# A nanobody against a Ferrovum myxofaciens addiction module antidote protein

Target, the antidote protein or possibly one domain of it: MKDRAHDEAMAEMFRDDPGYAIQLLNSILEDGDQSELLITLRQMTKAFGGVQTVAETAHLSTTQLYRTLSPEGNPVLSSLSAILKAMGLRLAVQSVQTPHAHA

Starting nanobody (VHH): QVQLQESGGGLVQAGGSLRLSCAASGSIEDLFRIGWYRQAPGKLRELVAAIYIVDFINYADSVKGRFTISRDNAKNTVYLQMNSLKAEDTAVYYCNAYEIGIVNAENYWGQGTQVTVSS

Here is the predicted structure of the unmutated complex.
Amino acid sequence: MKDRAHDEAMAEMFRDDPGYAIQLLNSILEDGDQSELLITLRQMTKAFGGVQTVAETAHLSTTQLYRTLSPEGNPVLSSLSAILKAMGLRLAVQSVQTPHAHA
Amino acid sequence: QVQLQESGGGLVQAGGSLRLSCAASGSIEDLFRIGWYRQAPGKLRELVAAIYIVDFINYADSVKGRFTISRDNAKNTVYLQMNSLKAEDTAVYYCNAYEIGIVNAENYWGQGTQVTVSS
């Protein structure tokens, strides 16, 4: 399917430049929408933790993980936190006083 | 800020083994990724093996089953065990560390160590 081929390409790009992936995710949190956020997280699970391992850490099946990170998904905060933690990441809050200079 | 020093390269016959070491000047436990790249003459630098912060390990397809990456956090050292070496494994091998902070990301490279596999 086109979505999976694109996800594979993005995951390869993220493996090569993890900072770019995190910068992109943060940019989506600033200016994007939830469907973009979830798709990017799906691509990051492929890149950094493997879909099986991330699903296990989040206590989801791989099918449930894909559904949670679909454009129509709406994960509860605990699920989002577990998915990020499985990739070595966590949510952080920053002031919106000034634009970030770089990733 | 993090300095990386590779060792263990050299000349080896096909089918042989080498173990590369990468000593870091600081803690490797909190690095987002640490691992090995290689570059053969006339080719682009390519990932060989990497350990991510949550112990996820990624290998290039060409080395799976032959190479093993490991680390010793107490010694701040990463190892690449290379078995069943082939002529196509001939390259300069670089240690690479990728540090991610809230504000920036930093990529650190060693000077490289030559691995030459003779027929």

The site is built from three stretches of target helix and loop: R15 to Q23, A47 to G50, and K85 to Q94. It combines nonpolar side chains such as P18, I22, F48 and M87 with charged R15, D16 and D17. Numbering is sequential along each chain, not an antibody scheme.

All structures and binding effects here come from computation, not measurement. Each variant is made from the incumbent, the best design so far, and compared with it. Swaps are always in the binder.

## The aromatics around target P18 and F48

F32Y+N104F changes CDR1's F32, which rests against target P18 and F48, and CDR3's N104, which has no consistent partner. The variant ranks worse. Its placement on the target is uncertain; a hydroxyl may suit the nonpolar surface poorly, but either swap could be responsible.

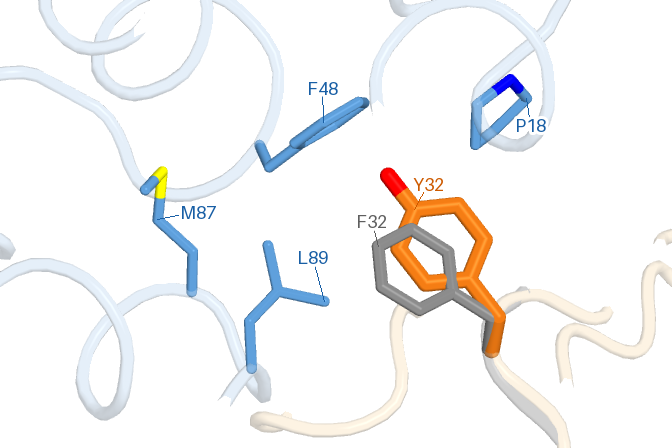
F32Y laid onto the incumbent's pose near target P18 and F48, with the old side chain gray, the new one orange and target residues blue. Throughout, dashed lines are the polar contacts of just the one model drawn; the text follows the consensus of the predictions, so the two can differ.

I53D+F56N alters CDR2, where I53 grazes target M87 and G88 and F56 lies against F48 and G49. The modelled interface deteriorates, and no reliable pose emerges. Both swaps trade nonpolar side chains for polar ones, which probably cover these surfaces less well.

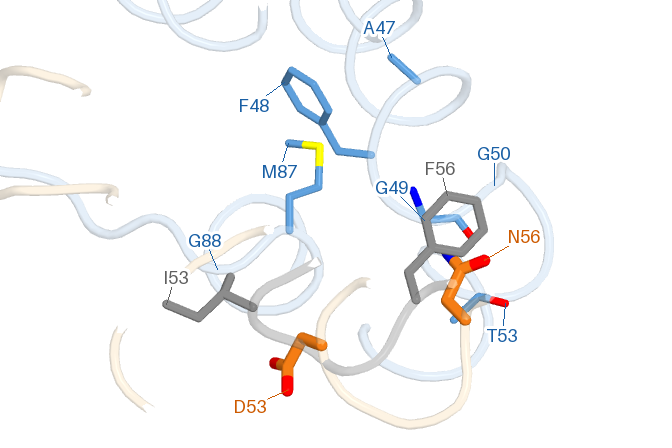
I53D and F56N near target F48, G49, M87 and G88.

F32N+F56E replaces both phenylalanines that touch target F48. The calculation disfavors it. The binder has no well-defined position, plausibly because an amide and a carboxylate cannot reproduce the packing of aromatic rings.

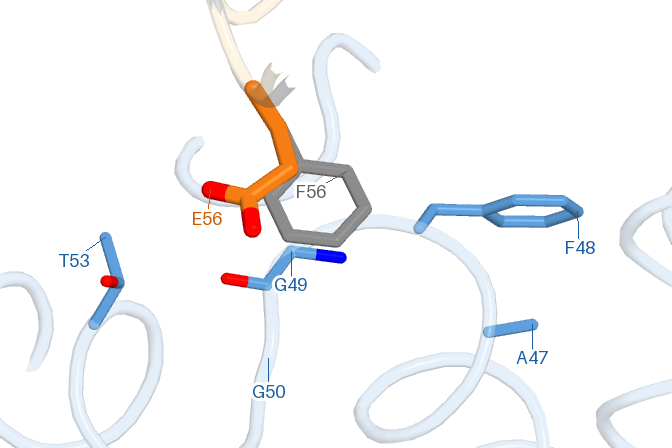
F56E laid onto the incumbent's pose near target F48, G49 and G50.

Y98S shortens a CDR3 residue that contacts target P18 and hydrogen-bonds to D17 and the G19 backbone. Predicted affinity falls, and the pose becomes uncertain. Serine keeps a hydroxyl, but presumably lacks the reach for those bonds and has no ring to set against the proline.

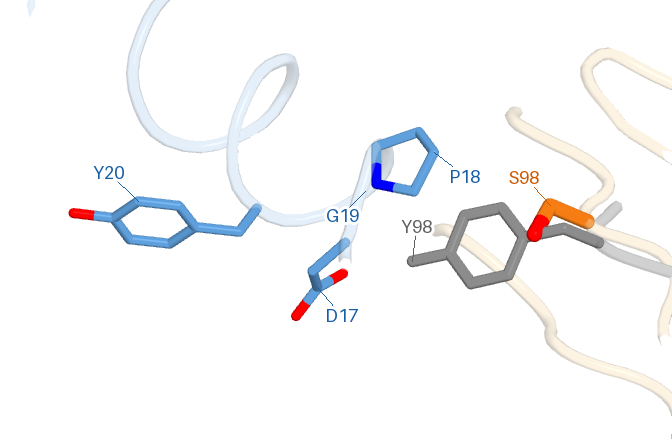
Y98S beside target D17, P18 and G19.

Y52R changes the CDR2 tyrosine that leans on target F48. It is predicted to destabilize the complex. No dependable pose is found; a flexible, positively charged side chain may be a poor substitute for a ring so near target R15.

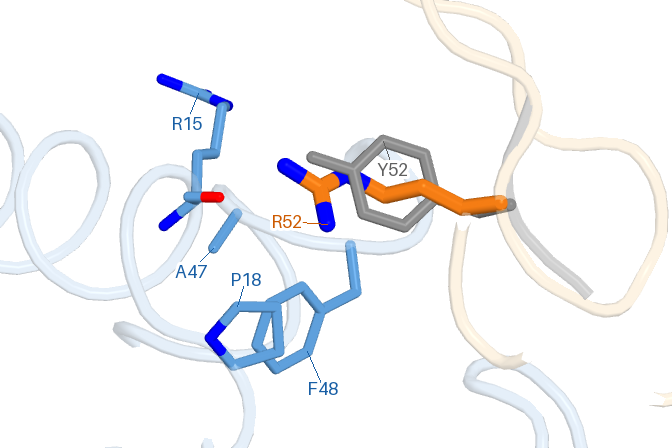
Y52R laid onto the incumbent's pose near target R15, P18 and F48.

## The CDR3 tip and the CDR2 face

I102F enlarges a CDR3 residue with no lasting target contact. The ranking is essentially unchanged, and the starting design remains the incumbent. The phenylalanine finds no regular partner either, so its extra surface apparently goes unused.

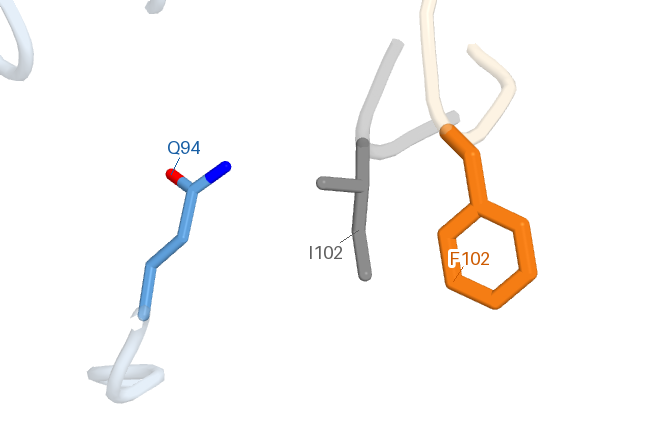
I102F near target Q94.

Y52W+V54T changes the residues touching target F48 and M87, respectively. The modelled interface improves, and this variant becomes the incumbent. W52 keeps F48 and also reaches R15 and P18, while T54 still meets M87. The broader indole ring is a plausible cause, though neither swap is tested alone.

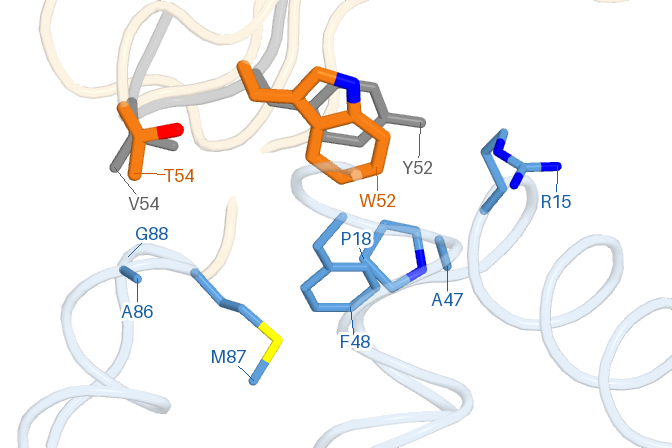
Y52W and V54T with target R15, P18, F48 and M87.

F56L+N58Q replaces F56, now spread over target F48, G49 and G50, and N58, which only brushes R15. This pair ranks worse. L56 touches G49 and T53 but leaves F48 and G50; Q58 settles against R15 while W52 loses it. Leucine may fit the exposed glycine backbone less well than a flat ring does.

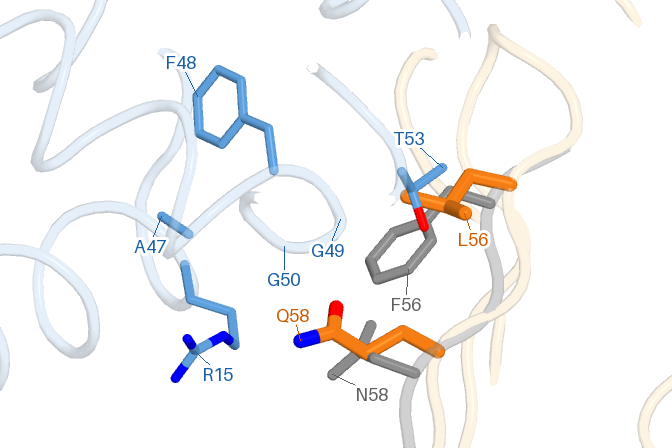
F56L and N58Q near target R15, F48, G49 and T53.

I53V+F56M trims I53, at the fringe of target G88, and puts a flexible chain in place of the ring over F48 to G50. Predicted affinity drops, with no trustworthy pose. Both swaps remain nonpolar, suggesting that shape matters as well as hydrophobicity.

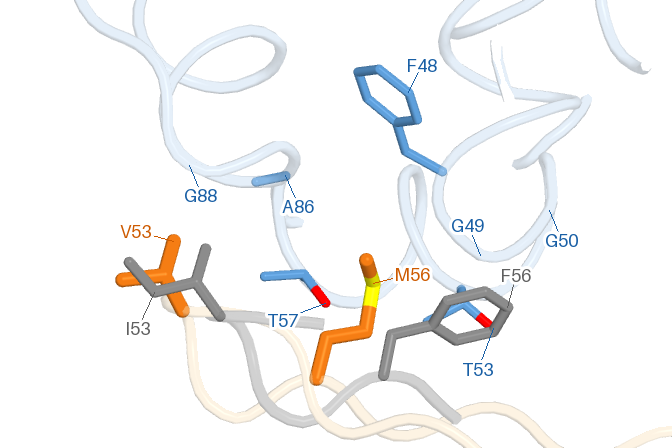
I53V and F56M near target F48, G49, G50 and G88.

F56P+Y98E removes that same ring along with the tyrosine that covers and hydrogen-bonds to the target's D17–G19 stretch. The calculation strongly disfavors it and cannot place the binder reliably. Proline may distort CDR2, and glutamate would bring negative charge close to target D16 and D17.

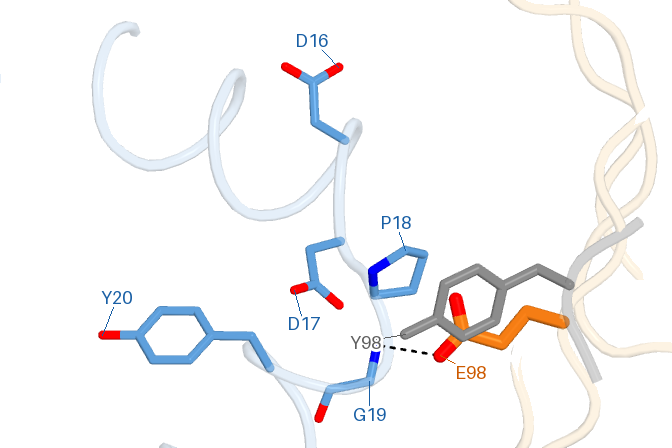
Y98E beside target D16, D17, P18 and G19.

## The I22 helix and the flanks at R15 and M87

A105V enlarges a CDR3 alanine that only skims target G19. Predicted affinity rises sharply, and the swap joins the incumbent. V105 sits against G19 and I22, probably filling space that glycine's missing side chain leaves on the helix.

Other contacts shift too. Binder R33 gains P18, I102 gains A92, and framework Y37 hydrogen-bonds to the D16 backbone, while F32 loses P18, W52 loses R15 and F56 loses G50. The benefit may therefore include a resettling of the whole binder.

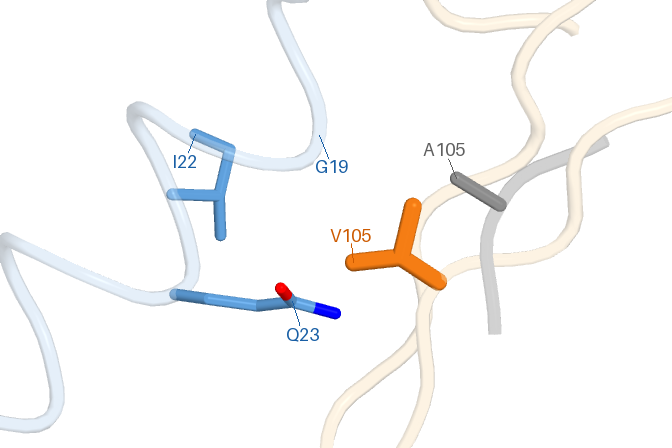
A105V beside target G19, I22 and Q23.

T54K+N58M lengthens T54, which contacts target M87, and N58, which now rests on R15. The modelled interface deteriorates badly. K54 meets G88 instead of M87, M58 stays on R15, and binder I102 loses A92. Lysine's charge near target K85 may be unwelcome, but the pair does not isolate it.

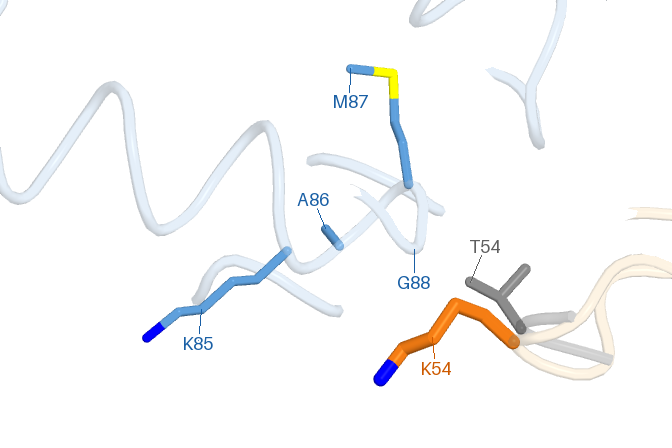
T54K near target K85, M87 and G88.

W52F+I100W shrinks the ring touching target P18 and F48 and enlarges the CDR3 residue on I22. Predicted affinity holds about level, so the incumbent stays. F52 keeps only F48, whereas W100 spans I22, M44, F48 and L89; binder F56 regains G50 and F32 loses G88. Gains and losses may cancel, or the added contacts may be worth little.

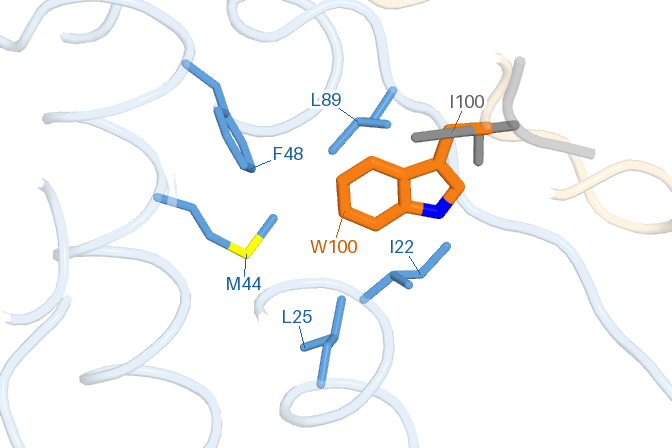
I100W among target I22, M44, F48 and L89.

N58H+I100V changes the residues against target R15 and I22, respectively. It is predicted to stabilize the complex and becomes the incumbent. H58 and V100 keep those partners, and binder F32 gains I22, perhaps using room freed by the smaller valine. Meanwhile W52 loses P18, T54 loses M87 and Y98 loses its hydrogen bond to D17. The contacts do not clearly explain the gain or assign it to either swap.

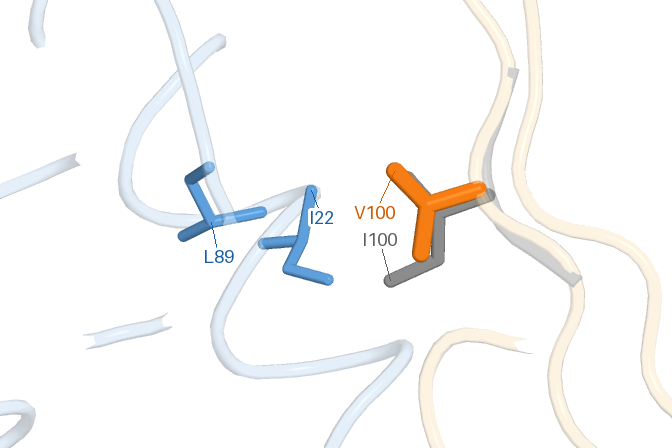
I100V beside target I22 and L89.

## The rings at positions 52, 56 and 98

W52P+Y98N replaces the tryptophan on target F48 and the tyrosine over P18 and G19. The variant ranks far worse, and its pose is unresolved. Losing both rings probably strips away much of the packing, and proline may also disturb the CDR2 backbone.

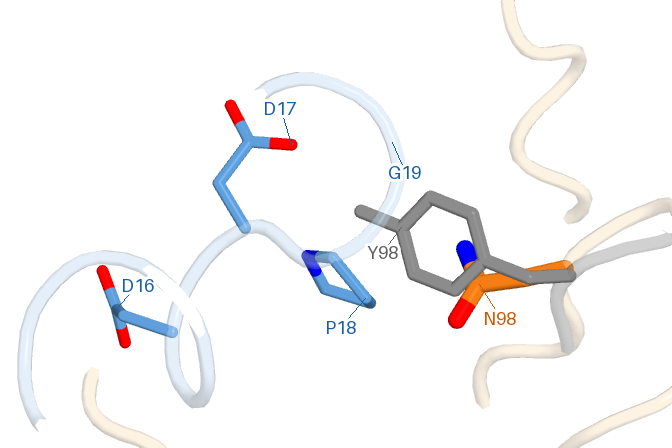
Y98N laid onto the incumbent's pose near target D17, P18 and G19.

I53F+F56D enlarges I53, still marginal at target G88, and puts a charge in place of the ring on F48 to G50. Predicted affinity falls steeply, and the model settles on no credible arrangement. Aspartate likely suits this nonpolar patch poorly, and a ring at 53 evidently does not make up for it.

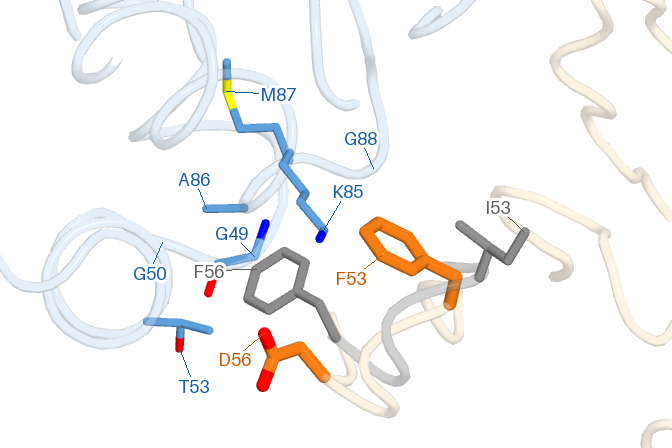
I53F and F56D near target G49, G50, M87 and G88.

## What this target wants

The best design carries Y52W+V54T+N58H+I100V+A105V. It ranks far better than the start, and its interface is predicted with confidence.

Final sequence: QVQLQESGGGLVQAGGSLRLSCAASGSIEDLFRIGWYRQAPGKLRELVAAIWITDFIHYADSVKGRFTISRDNAKNTVYLQMNSLKAEDTAVYYCNAYEVGIVNVENYWGQGTQVTVSS

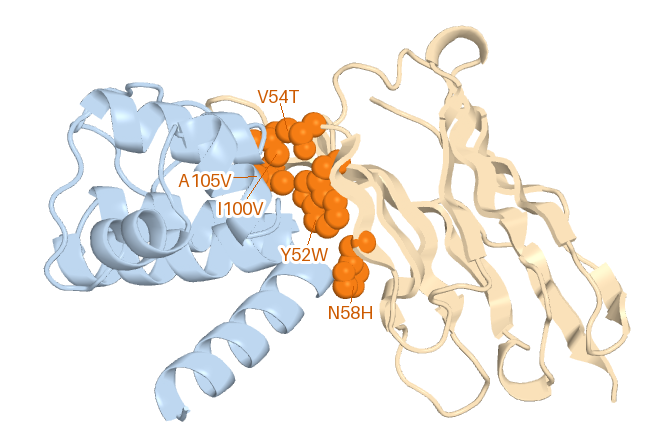
The final complex, with the target pale blue, the binder pale orange and side chains that differ from the start as orange spheres.

The predictions favor aromatic rings around target F48: binder F32, which also reaches I22, G88 and L89; W52; and F56, which extends over G49 and G50. Every variant replacing F56 ranks worse, although each includes a second swap. Y98 covers target P18 and G19, and its replacement by serine is disfavored on its own.

On the target's I22 helix, the calculation favors compact nonpolar side chains. V105 is the clearest single gain, and V100 belongs to a favored pair, while tryptophan at 100 brings no net benefit alongside W52F.

Around this core, binder H58 and framework L47 lie against target R15. Binder R33 and Y37 hydrogen-bond to the backbones of R15 and D16, and I102 touches A92 and makes a backbone hydrogen bond to Q94. Of these, R33, Y37 and L47 are never varied.

The predictions argue against charged, small polar or proline replacements for the interface rings, aliphatic substitutes at 56 and, less certainly, lysine at 54.